The target is a homolog of the endonuclease VapC from Haloferacales.

Target sequence: MGQVTVVFDTNVLISGFGFGGKPKECIDLAVMGYVQMVISEDALDEFRRVLTYDRLPFDEEEQQTLPDDLIRLTGAKVINPEVSVEVIEDDPDDDVFLECALAAGADYIVSGNDHLLDEHPFRGIKIVEPAEFLTLIRD

Starting nanobody, numbered sequentially along its chain: EVQLVESGGGLVQPGRSLTLSCAASGFDINNSIAGWYRQAPGKQRELVAAIIDSSTNYADSVKGRFTISRDNAKNSIYLQMNSLRPEDTALYYCAASKGHGGRDEYWGQGTQVTVSS

Modelled complex:
Amino acid sequence: MGQVTVVFDTNVLISGFGFGGKPKECIDLAVMGYVQMVISEDALDEFRRVLTYDRLPFDEEEQQTLPDDLIRLTGAKVINPEVSVEVIEDDPDDDVFLECALAAGADYIVSGNDHLLDEHPFRGIKIVEPAEFLTLIRD
Amino acid sequence: EVQLVESGGGLVQPGRSLTLSCAASGFDINNSIAGWYRQAPGKQRELVAAIIDSSTNYADSVKGRFTISRDNAKNSIYLQMNSLRPEDTALYYCAASKGHGGRDEYWGQGTQVTVSS
């Protein structure tokens, strides 16, 4: 049985690194090798941009190093999806995560974003909140 | 047009409570990275509370007294301020940026909170 493959949306990554809690625990599963994280170049670029927001607790050093640290610590595979979808009309930028998961054949998308969660299940991909993901993986 | 509109400020006695509201129009604040800031006269603006999905963070000075929350139906975030102290006196701002693909930071005009006898 292959390793579980997961996509984390940007808010889960930011929340986990910046605030901790359940999002941090989800990322730690990838750090510990229990799940395989996948991220697209577009999602990684979004992560880099969001790290610079003033309301977030990342200093200048963290803003510069966390994108590389994310990849190194989690062993995430960085991909460039060859497919596009237009599923989330209210926030089309969220389609990036559907595209990534579809291209990677991911088992899960972990998100607290209602627009993404409302698409569950997406072509066999489960879209779940951090707390639910932890319950499913630790089971 | 994108707007953030704060409300709920006022003059209150120490130990009392206030609820601040921030209503968004022109974008979905409930899936954004949002927060409350405050600025007292002569001081730098400081983060009070932030919310990302269901994750929250607070300044040490307000932990246990203030709670940030969202209301999806009203496209709004709130700051419940309990056990108010004179040092909480400030102009309070709502701010938001989208975590997914959003490029702009949006700020409200601020609402004044004054805690005095």
């Amino acid at each position: 049985m292959g390793q579980v493959t997961v996509v984390f949306d940007t808010n889960v990554l930011i929340s986990g690194f910046g605030f901790g809690g359940k999002p941090k625990e989800c990322i730690d599963l990838a750090v510990m090798g229990y799940v395989q994280m996948v991220i697209s170049e577009d999602a990684l670029d979004e992560f880099r941009r969001v790290l610079t927001y003033d309301r977030l607790p990342f200093d200048e050093e963290e803003q510069q190093t966390l994108p590389d640290d994310l990849i190194r610590l989690t062993g995430a595979k960085v991909i460039n999806p060859e497919v596009s979808v237009e599923v989330i009309e209210d926030d089309p930028d969220d389609d990036v995560f559907l595209e990534c998961a579809l291209a990677a054949g991911a088992d899960y998308i972990v998100s607290g974003n209602d627009h993404l969660l409302d698409e569950h299940p997406f072509r066999g991909i489960k879209i779940v909140e951090p707390a639910e993901f932890l319950t499913l993986i630790r089971d | 047009e994108v707007q953030l509109v704060e409300s709920g400020g006022g003059l209150v006695q120490p130990g009392r409570s206030l609820t601040l509201s921030c209503a968004a129009s022109g974008f979905d604040i409930n899936n954004s990275i949002a927060g409350w800031y405050r600025q007292a006269p002569g001081k730098q603006r400081e983060l009070v509370a932030a919310i990302i999905d269901s994750s929250t963070n607070y300044a040490d000075s307000v932990k246990g007294r203030f709670t940030i929350s969202r209301d999806n139906a009203k496209n709004s975030i709130y700051l419940q301020m309990n056990s108010l102290r004179p040092e909480d006196t400030a102009l309070y701002y709502c701010a938001a940026s989208k975590g997914h693909g959003g490029r702009d930071e949006y700020w409200g005009q601020g609402t004044q909170v004054t805690v005095s006898s």

None of these binders has been made or assayed, so all structures and binding effects are predictions.

The first mutant combines I33T, D53T and G101D. In the binder, Ile33 of CDR1 rests against target Arg55 and Leu56, Asp53 of CDR2 hydrogen-bonds to target Asn11 and touches Gly112, and Gly101 of CDR3 grazes target Glu46, Arg49 and Asp93. Predicted binding is much weaker, and the starting design remains the parent sequence. No reliable complex emerges. Lost hydrophobic contact or a new carboxylate near acidic target residues could be responsible, but the changes cannot be separated.

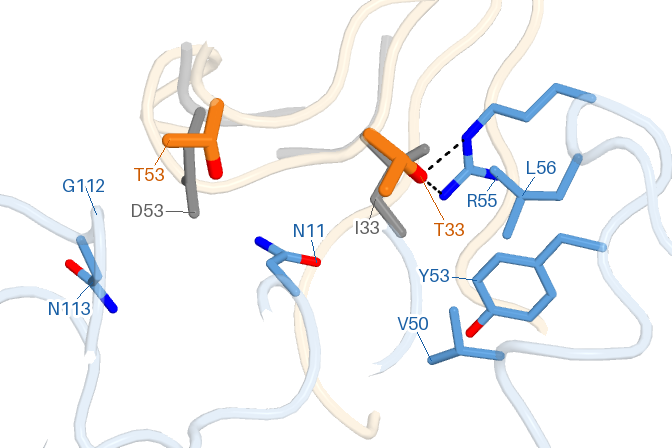
I33T and D53T near target Asn11, Arg55, Leu56 and Gly112, with old side chains gray, new ones orange and target residues blue. These views use one predicted model apiece and draw its polar contacts as dashes; the text goes by what most predictions agree on, which may be fewer bonds.

The next mutant carries N31H, I52N and D53S. Binder Asn31 in CDR1 hydrogen-bonds to target Asn11, Asn113 and the Asp114 backbone. In CDR2, Ile52 lies against target Asn11, Ser15, Phe19 and Leu56, while Asp53 bonds to target Asn11. The calculation strongly disfavors the combination and cannot place it with confidence. Making the well-packed isoleucine polar is one plausible cause.

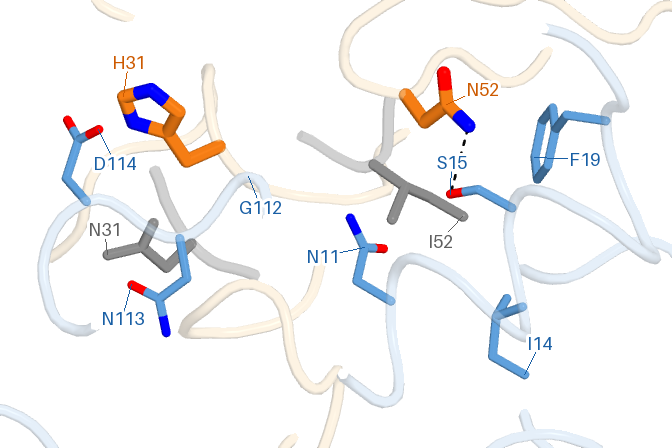
N31H and I52N beside target Asn11, Ser15, Phe19 and Asn113.

G99Y puts an aromatic ring on a CDR3 glycine that only brushes target Glu46 and Val50. Predicted binding is far weaker, with no dependable binding geometry. The ring may be too large for the space beside this target helix.

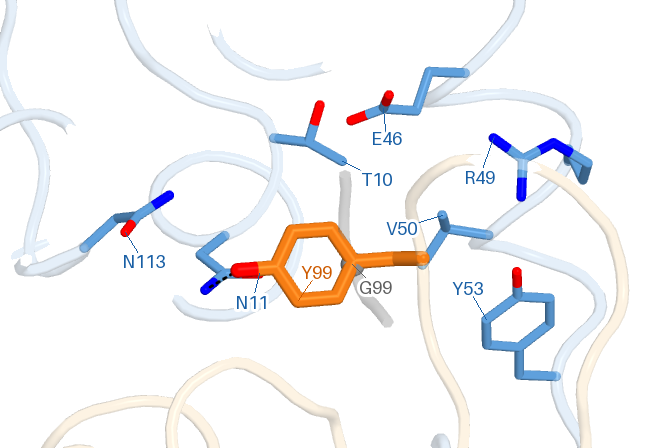
G99Y with target Glu46, Arg49, Val50 and Tyr53.

S97Q lengthens a CDR3 residue that touches target Tyr53 and hydrogen-bonds to Arg55. The calculation favors this change, and it enters the parent sequence. Gln97 keeps the same partners, while the binder's Gly101 backbone gains a hydrogen bond to target Arg49. The longer side chain may let the loop settle better without giving up its existing contacts.

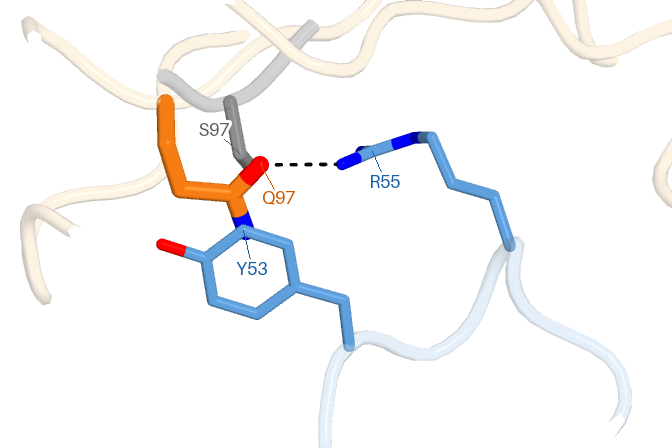
S97Q next to target Tyr53 and Arg55.

N57V replaces a CDR2 asparagine that leans on target Phe19. The result is much weaker predicted binding, and the model finds no convincing placement. Although a hydrophobic group might seem suited to phenylalanine, valine branches close to the backbone and may fit poorly here.

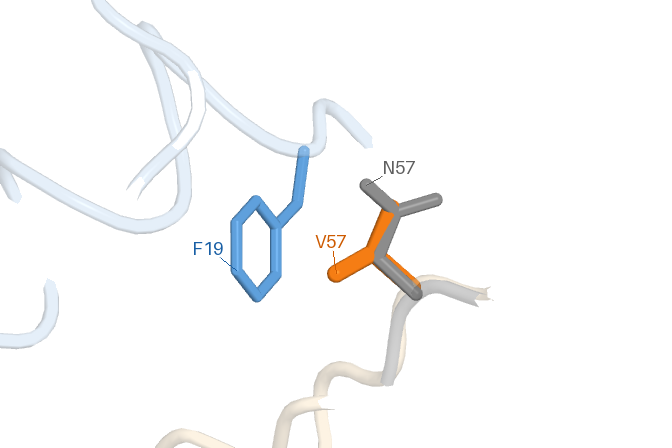
N57V beside target Phe19.

I33Q alters the CDR1 isoleucine, which now sits against target Tyr53, Arg55 and Leu56 and bonds to Arg55 through its backbone. Predicted binding is weaker. Gln33 hydrogen-bonds to target Asn11 and Arg55 but leaves Tyr53 and Leu56, and other CDR1 bonds to target Asn113 and His115 disappear. The new polar contacts apparently do not repay the lost nonpolar packing.

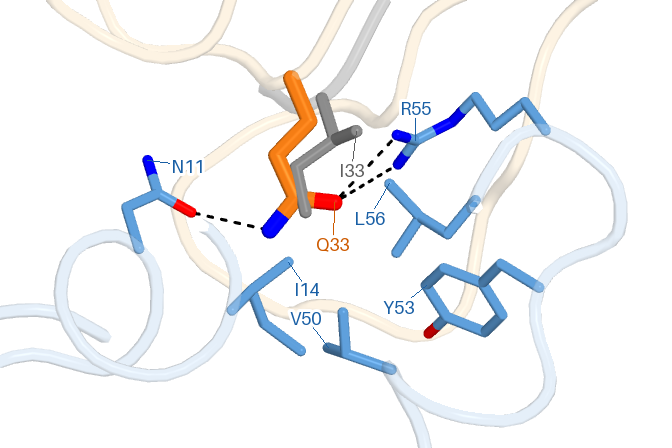
I33Q among target Asn11, Tyr53, Arg55 and Leu56.

I52L and H100R come together. Binder Ile52 contacts target Asn11, Ser15, Phe19 and Leu56, while His100 in CDR3 hydrogen-bonds to target Glu46 and Asp94 and meets Phe97. This pair is disfavored by the calculation. Arg100 forms salt bridges with target Asp9 and Glu46 but abandons Asp94 and Phe97, and Leu52 touches only target Asn11 and Ile14. Poorer shape matching at either position may outweigh the added charge attraction.

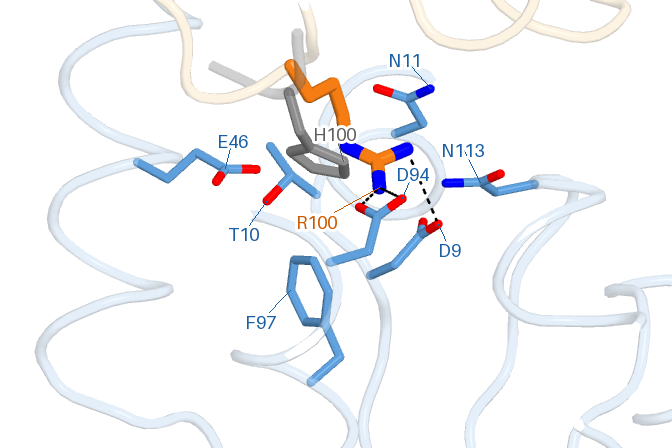
H100R with target Asp9, Glu46, Asp94 and Phe97.

G99L adds an aliphatic side chain to the CDR3 glycine, which in the current parent sequence just reaches target Asp91. The calculation strongly disfavors it and yields no trustworthy complex. As with tyrosine, the likely difficulty is too much bulk.

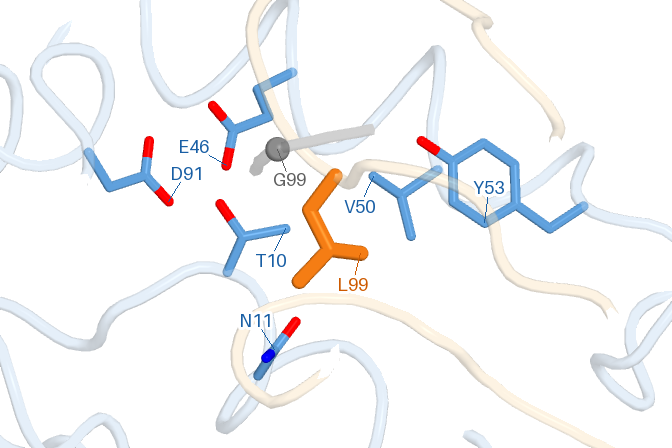
G99L laid onto the parent's pose, near target Glu46, Val50 and Asp91.

D53E extends the CDR2 aspartate that hydrogen-bonds to target Asn11, touches Gly112 and lies near the similarly charged Asp9. Predicted binding weakens. Glu53 still touches target Asn11 and Gly112 but loses the hydrogen bond, and binder Ile52 trades target Leu56 for Ile14. The extra methylene probably makes the side chain too long for this site.

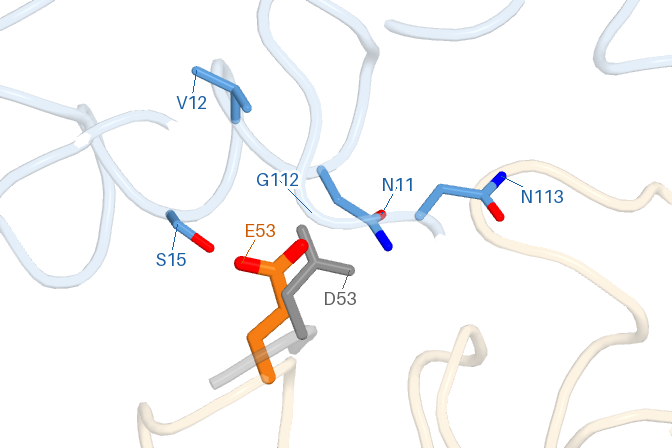
D53E near target Asn11, Gly112 and Asn113.

N31R introduces a positive charge where the CDR1 asparagine hydrogen-bonds to target Asn113 and, through its backbone, to Asn11. Predicted binding is essentially unchanged, so the parent sequence is retained. Arg31 makes a salt bridge with target Asp91 and a hydrogen bond to His115, seemingly an even exchange for the old contacts.

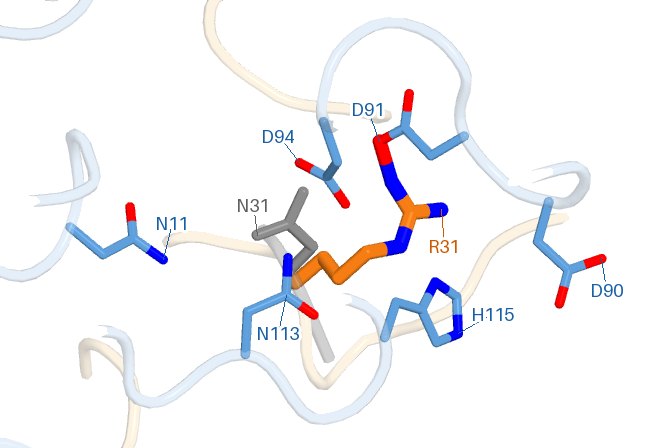
N31R with target Asn11, Asp91, Asn113 and His115.

G35S, S55P and G102Y span the CDRs. Binder Gly35 skims target Arg55, binder Ser55 hydrogen-bonds to target Ser15 and touches Phe19, and the binder's Gly102 backbone bonds to target Tyr53. The calculation disfavors this mutant. The nanobody shifts, with its Tyr102 against target Asn11 and neither its Ser35 nor its Pro55 in lasting contact. Losing the old hydrogen bonds may matter, though no single change can be blamed.

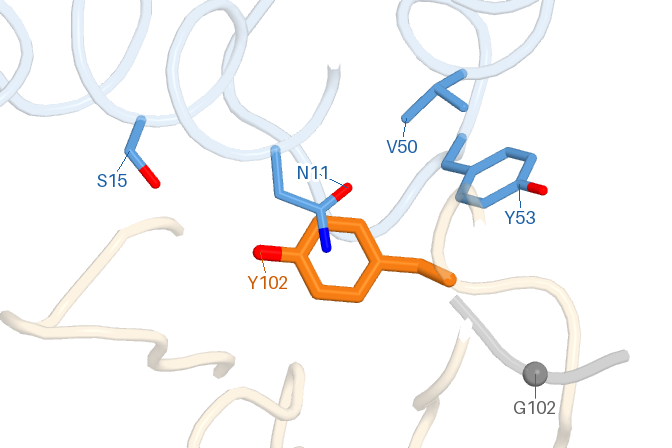
G102Y near target Asn11 and Tyr53, with the parent laid onto the new pose.

S54R and G99T alter a CDR2 serine with no stable target contact and the CDR3 glycine that grazes target Asp91. Predicted binding is stronger, and both changes are carried forward. Binder Arg54 forms a salt bridge with target Glu129. Thr99 hydrogen-bonds to target Asn11, nestles against Val50 and bonds through its backbone to Arg49. A small polar side chain seems to fit where tyrosine and leucine do not, although either change could supply the gain.

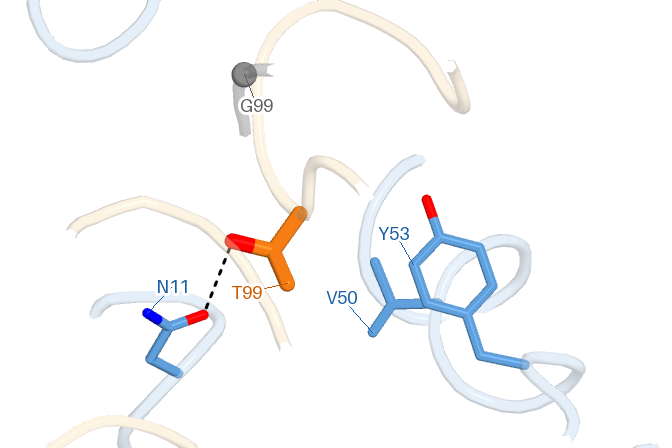
G99T near target Asn11, Val50 and Tyr53, with the parent superimposed on the new pose.

N31G removes the side chain of a CDR1 residue that now hydrogen-bonds to target Asp91, Asp94 and Asn113. Favored by the calculation, this mutant becomes the parent sequence. The Gly31 backbone bonds to target Asn11, binder Asn30 gains bonds to target His115 and the Asp114 backbone, and framework Tyr37 gains one to target Asp54. Some contacts elsewhere are lost, but glycine may free the loop to position its neighbors better.

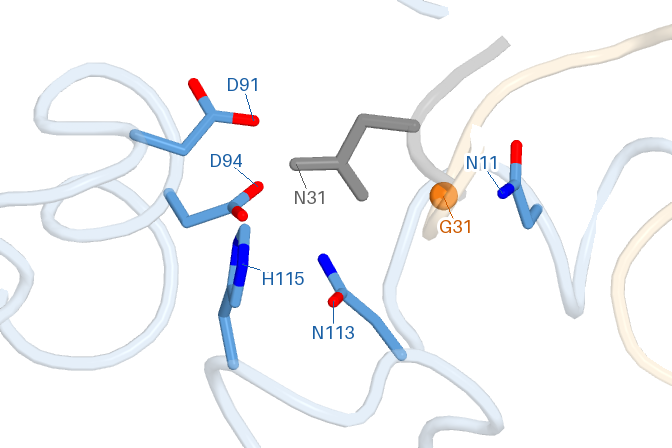
N31G among target Asn11, Asp91, Asp94 and Asn113.

I33D, Q97L and G101W are introduced together. Binder Ile33 rests on target Tyr53, Arg55 and Leu56, binder Gln97 touches target Tyr53 and bonds to Arg55, and the binder's Gly101 backbone bonds to target Asp93. Predicted binding is far weaker. In a shifted complex, Asp33 pairs with target Arg55 and bonds to Asn11, Leu97 keeps only packing contacts, and Trp101 finds no consistent partner. CDR1 loses its bonds to target Asn113, Asp114 and His115. The result is consistent with a nonpolar preference at binder position 33, without isolating it.

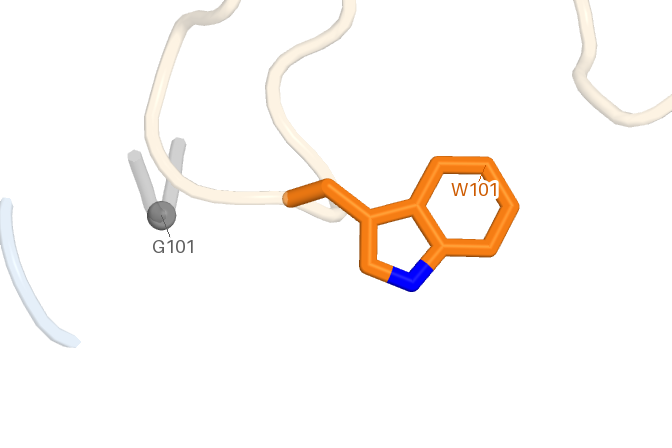
G101W with the parent laid onto the new pose and no target residue close enough to draw.

E105R reverses the charge of a CDR3 glutamate that forms a salt bridge with target Arg55. The calculation strongly disfavors the reversal. Arg105 pairs with target Asp54 but remains next to Arg55, so repulsion probably replaces an important attraction.

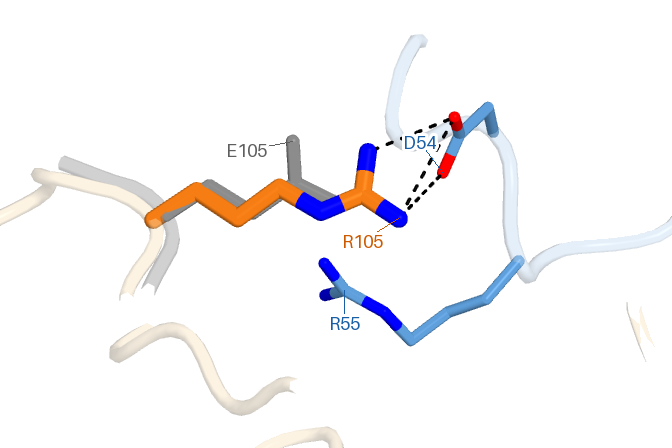
E105R beside target Asp54 and Arg55.

Another mutant combines N30I, A34L and R103G. In CDR1, Asn30 hydrogen-bonds to target Asn113, His115 and the Asp114 backbone, and Ala34 scarcely reaches target Arg55. In CDR3, Arg103 lies against target Arg49. Predicted binding strengthens, and all three changes join the parent sequence. Ile30 rests on target His115, while binder Leu34 and Gly103 make only glancing contact. Removing a positive charge beside target Arg49 may help, as may the new packing, but their contributions are unresolved.

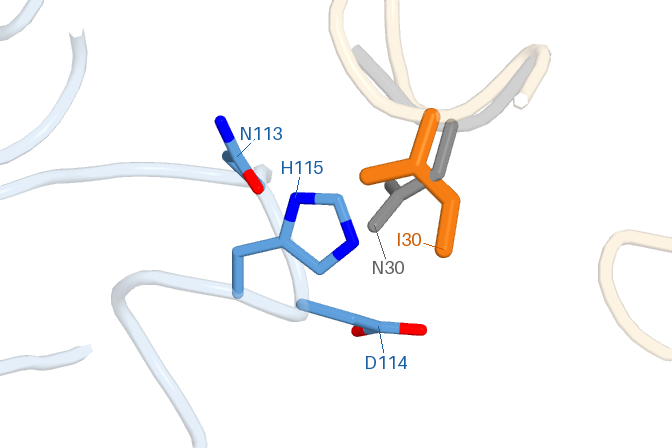
N30I near target Asn113, Asp114 and His115.

N57D turns the CDR2 amide that touches target Phe19 into a carboxylate. The calculation is indifferent, and the change is not kept. Asp57 preserves the contact. Taken with the valine mutant, this suggests that shape or polarity matters more here than charge.

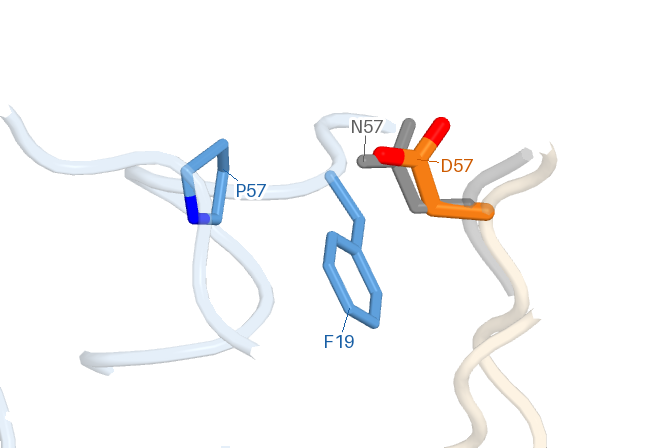
N57D with target Phe19 and Pro57.

The best design carries N30I, N31G, A34L, S54R, S97Q, G99T and R103G. Its predicted binding is much stronger than that of the starting nanobody, and its interface is modelled with confidence.

Final sequence: EVQLVESGGGLVQPGRSLTLSCAASGFDIIGSILGWYRQAPGKQRELVAAIIDRSTNYADSVKGRFTISRDNAKNSIYLQMNSLRPEDTALYYCAAQKTHGGGDEYWGQGTQVTVSS

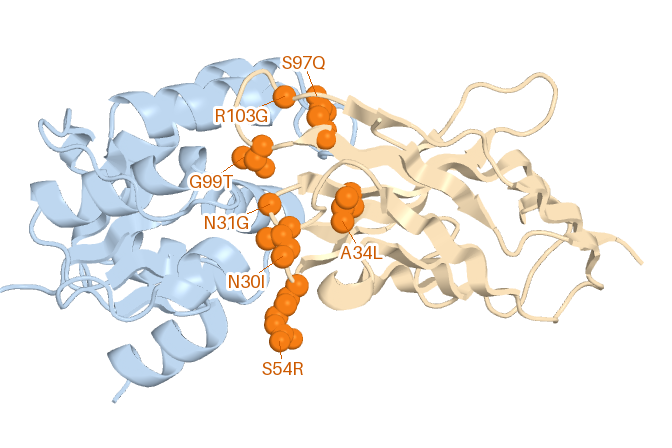
The final complex, with the target pale blue, the binder pale orange and side chains that differ from the start as orange spheres.

The predictions favor a binder that surrounds the target loop from Tyr53 to Leu56, using nonpolar Ile33 for packing, Tyr37 and Gln97 for hydrogen bonds, and acidic Glu105 to pair with target Arg55. In CDR2, they favor Ile52, Ser55 and an asparagine or aspartate at position 57 around target Phe19, with a short Asp53 beside target Gly112. In CDR3, the preferred arrangement has small, polar Thr99 bonded to target Asn11 and His100 between target Glu46 and Asp94. Glycine is favored at binder position 31. Binder Arg54 opposite target Glu129, Ile30 against target His115, and the binder's Leu34 and Gly103 are, like Thr99, supported only in combination.

The predictions argue against large side chains at binder position 99, valine at 57, glutamate at 53, polar replacements at 33 and a positive charge at 105. They also tend not to reward a new salt bridge or hydrogen bond that costs established packing or places like charges together.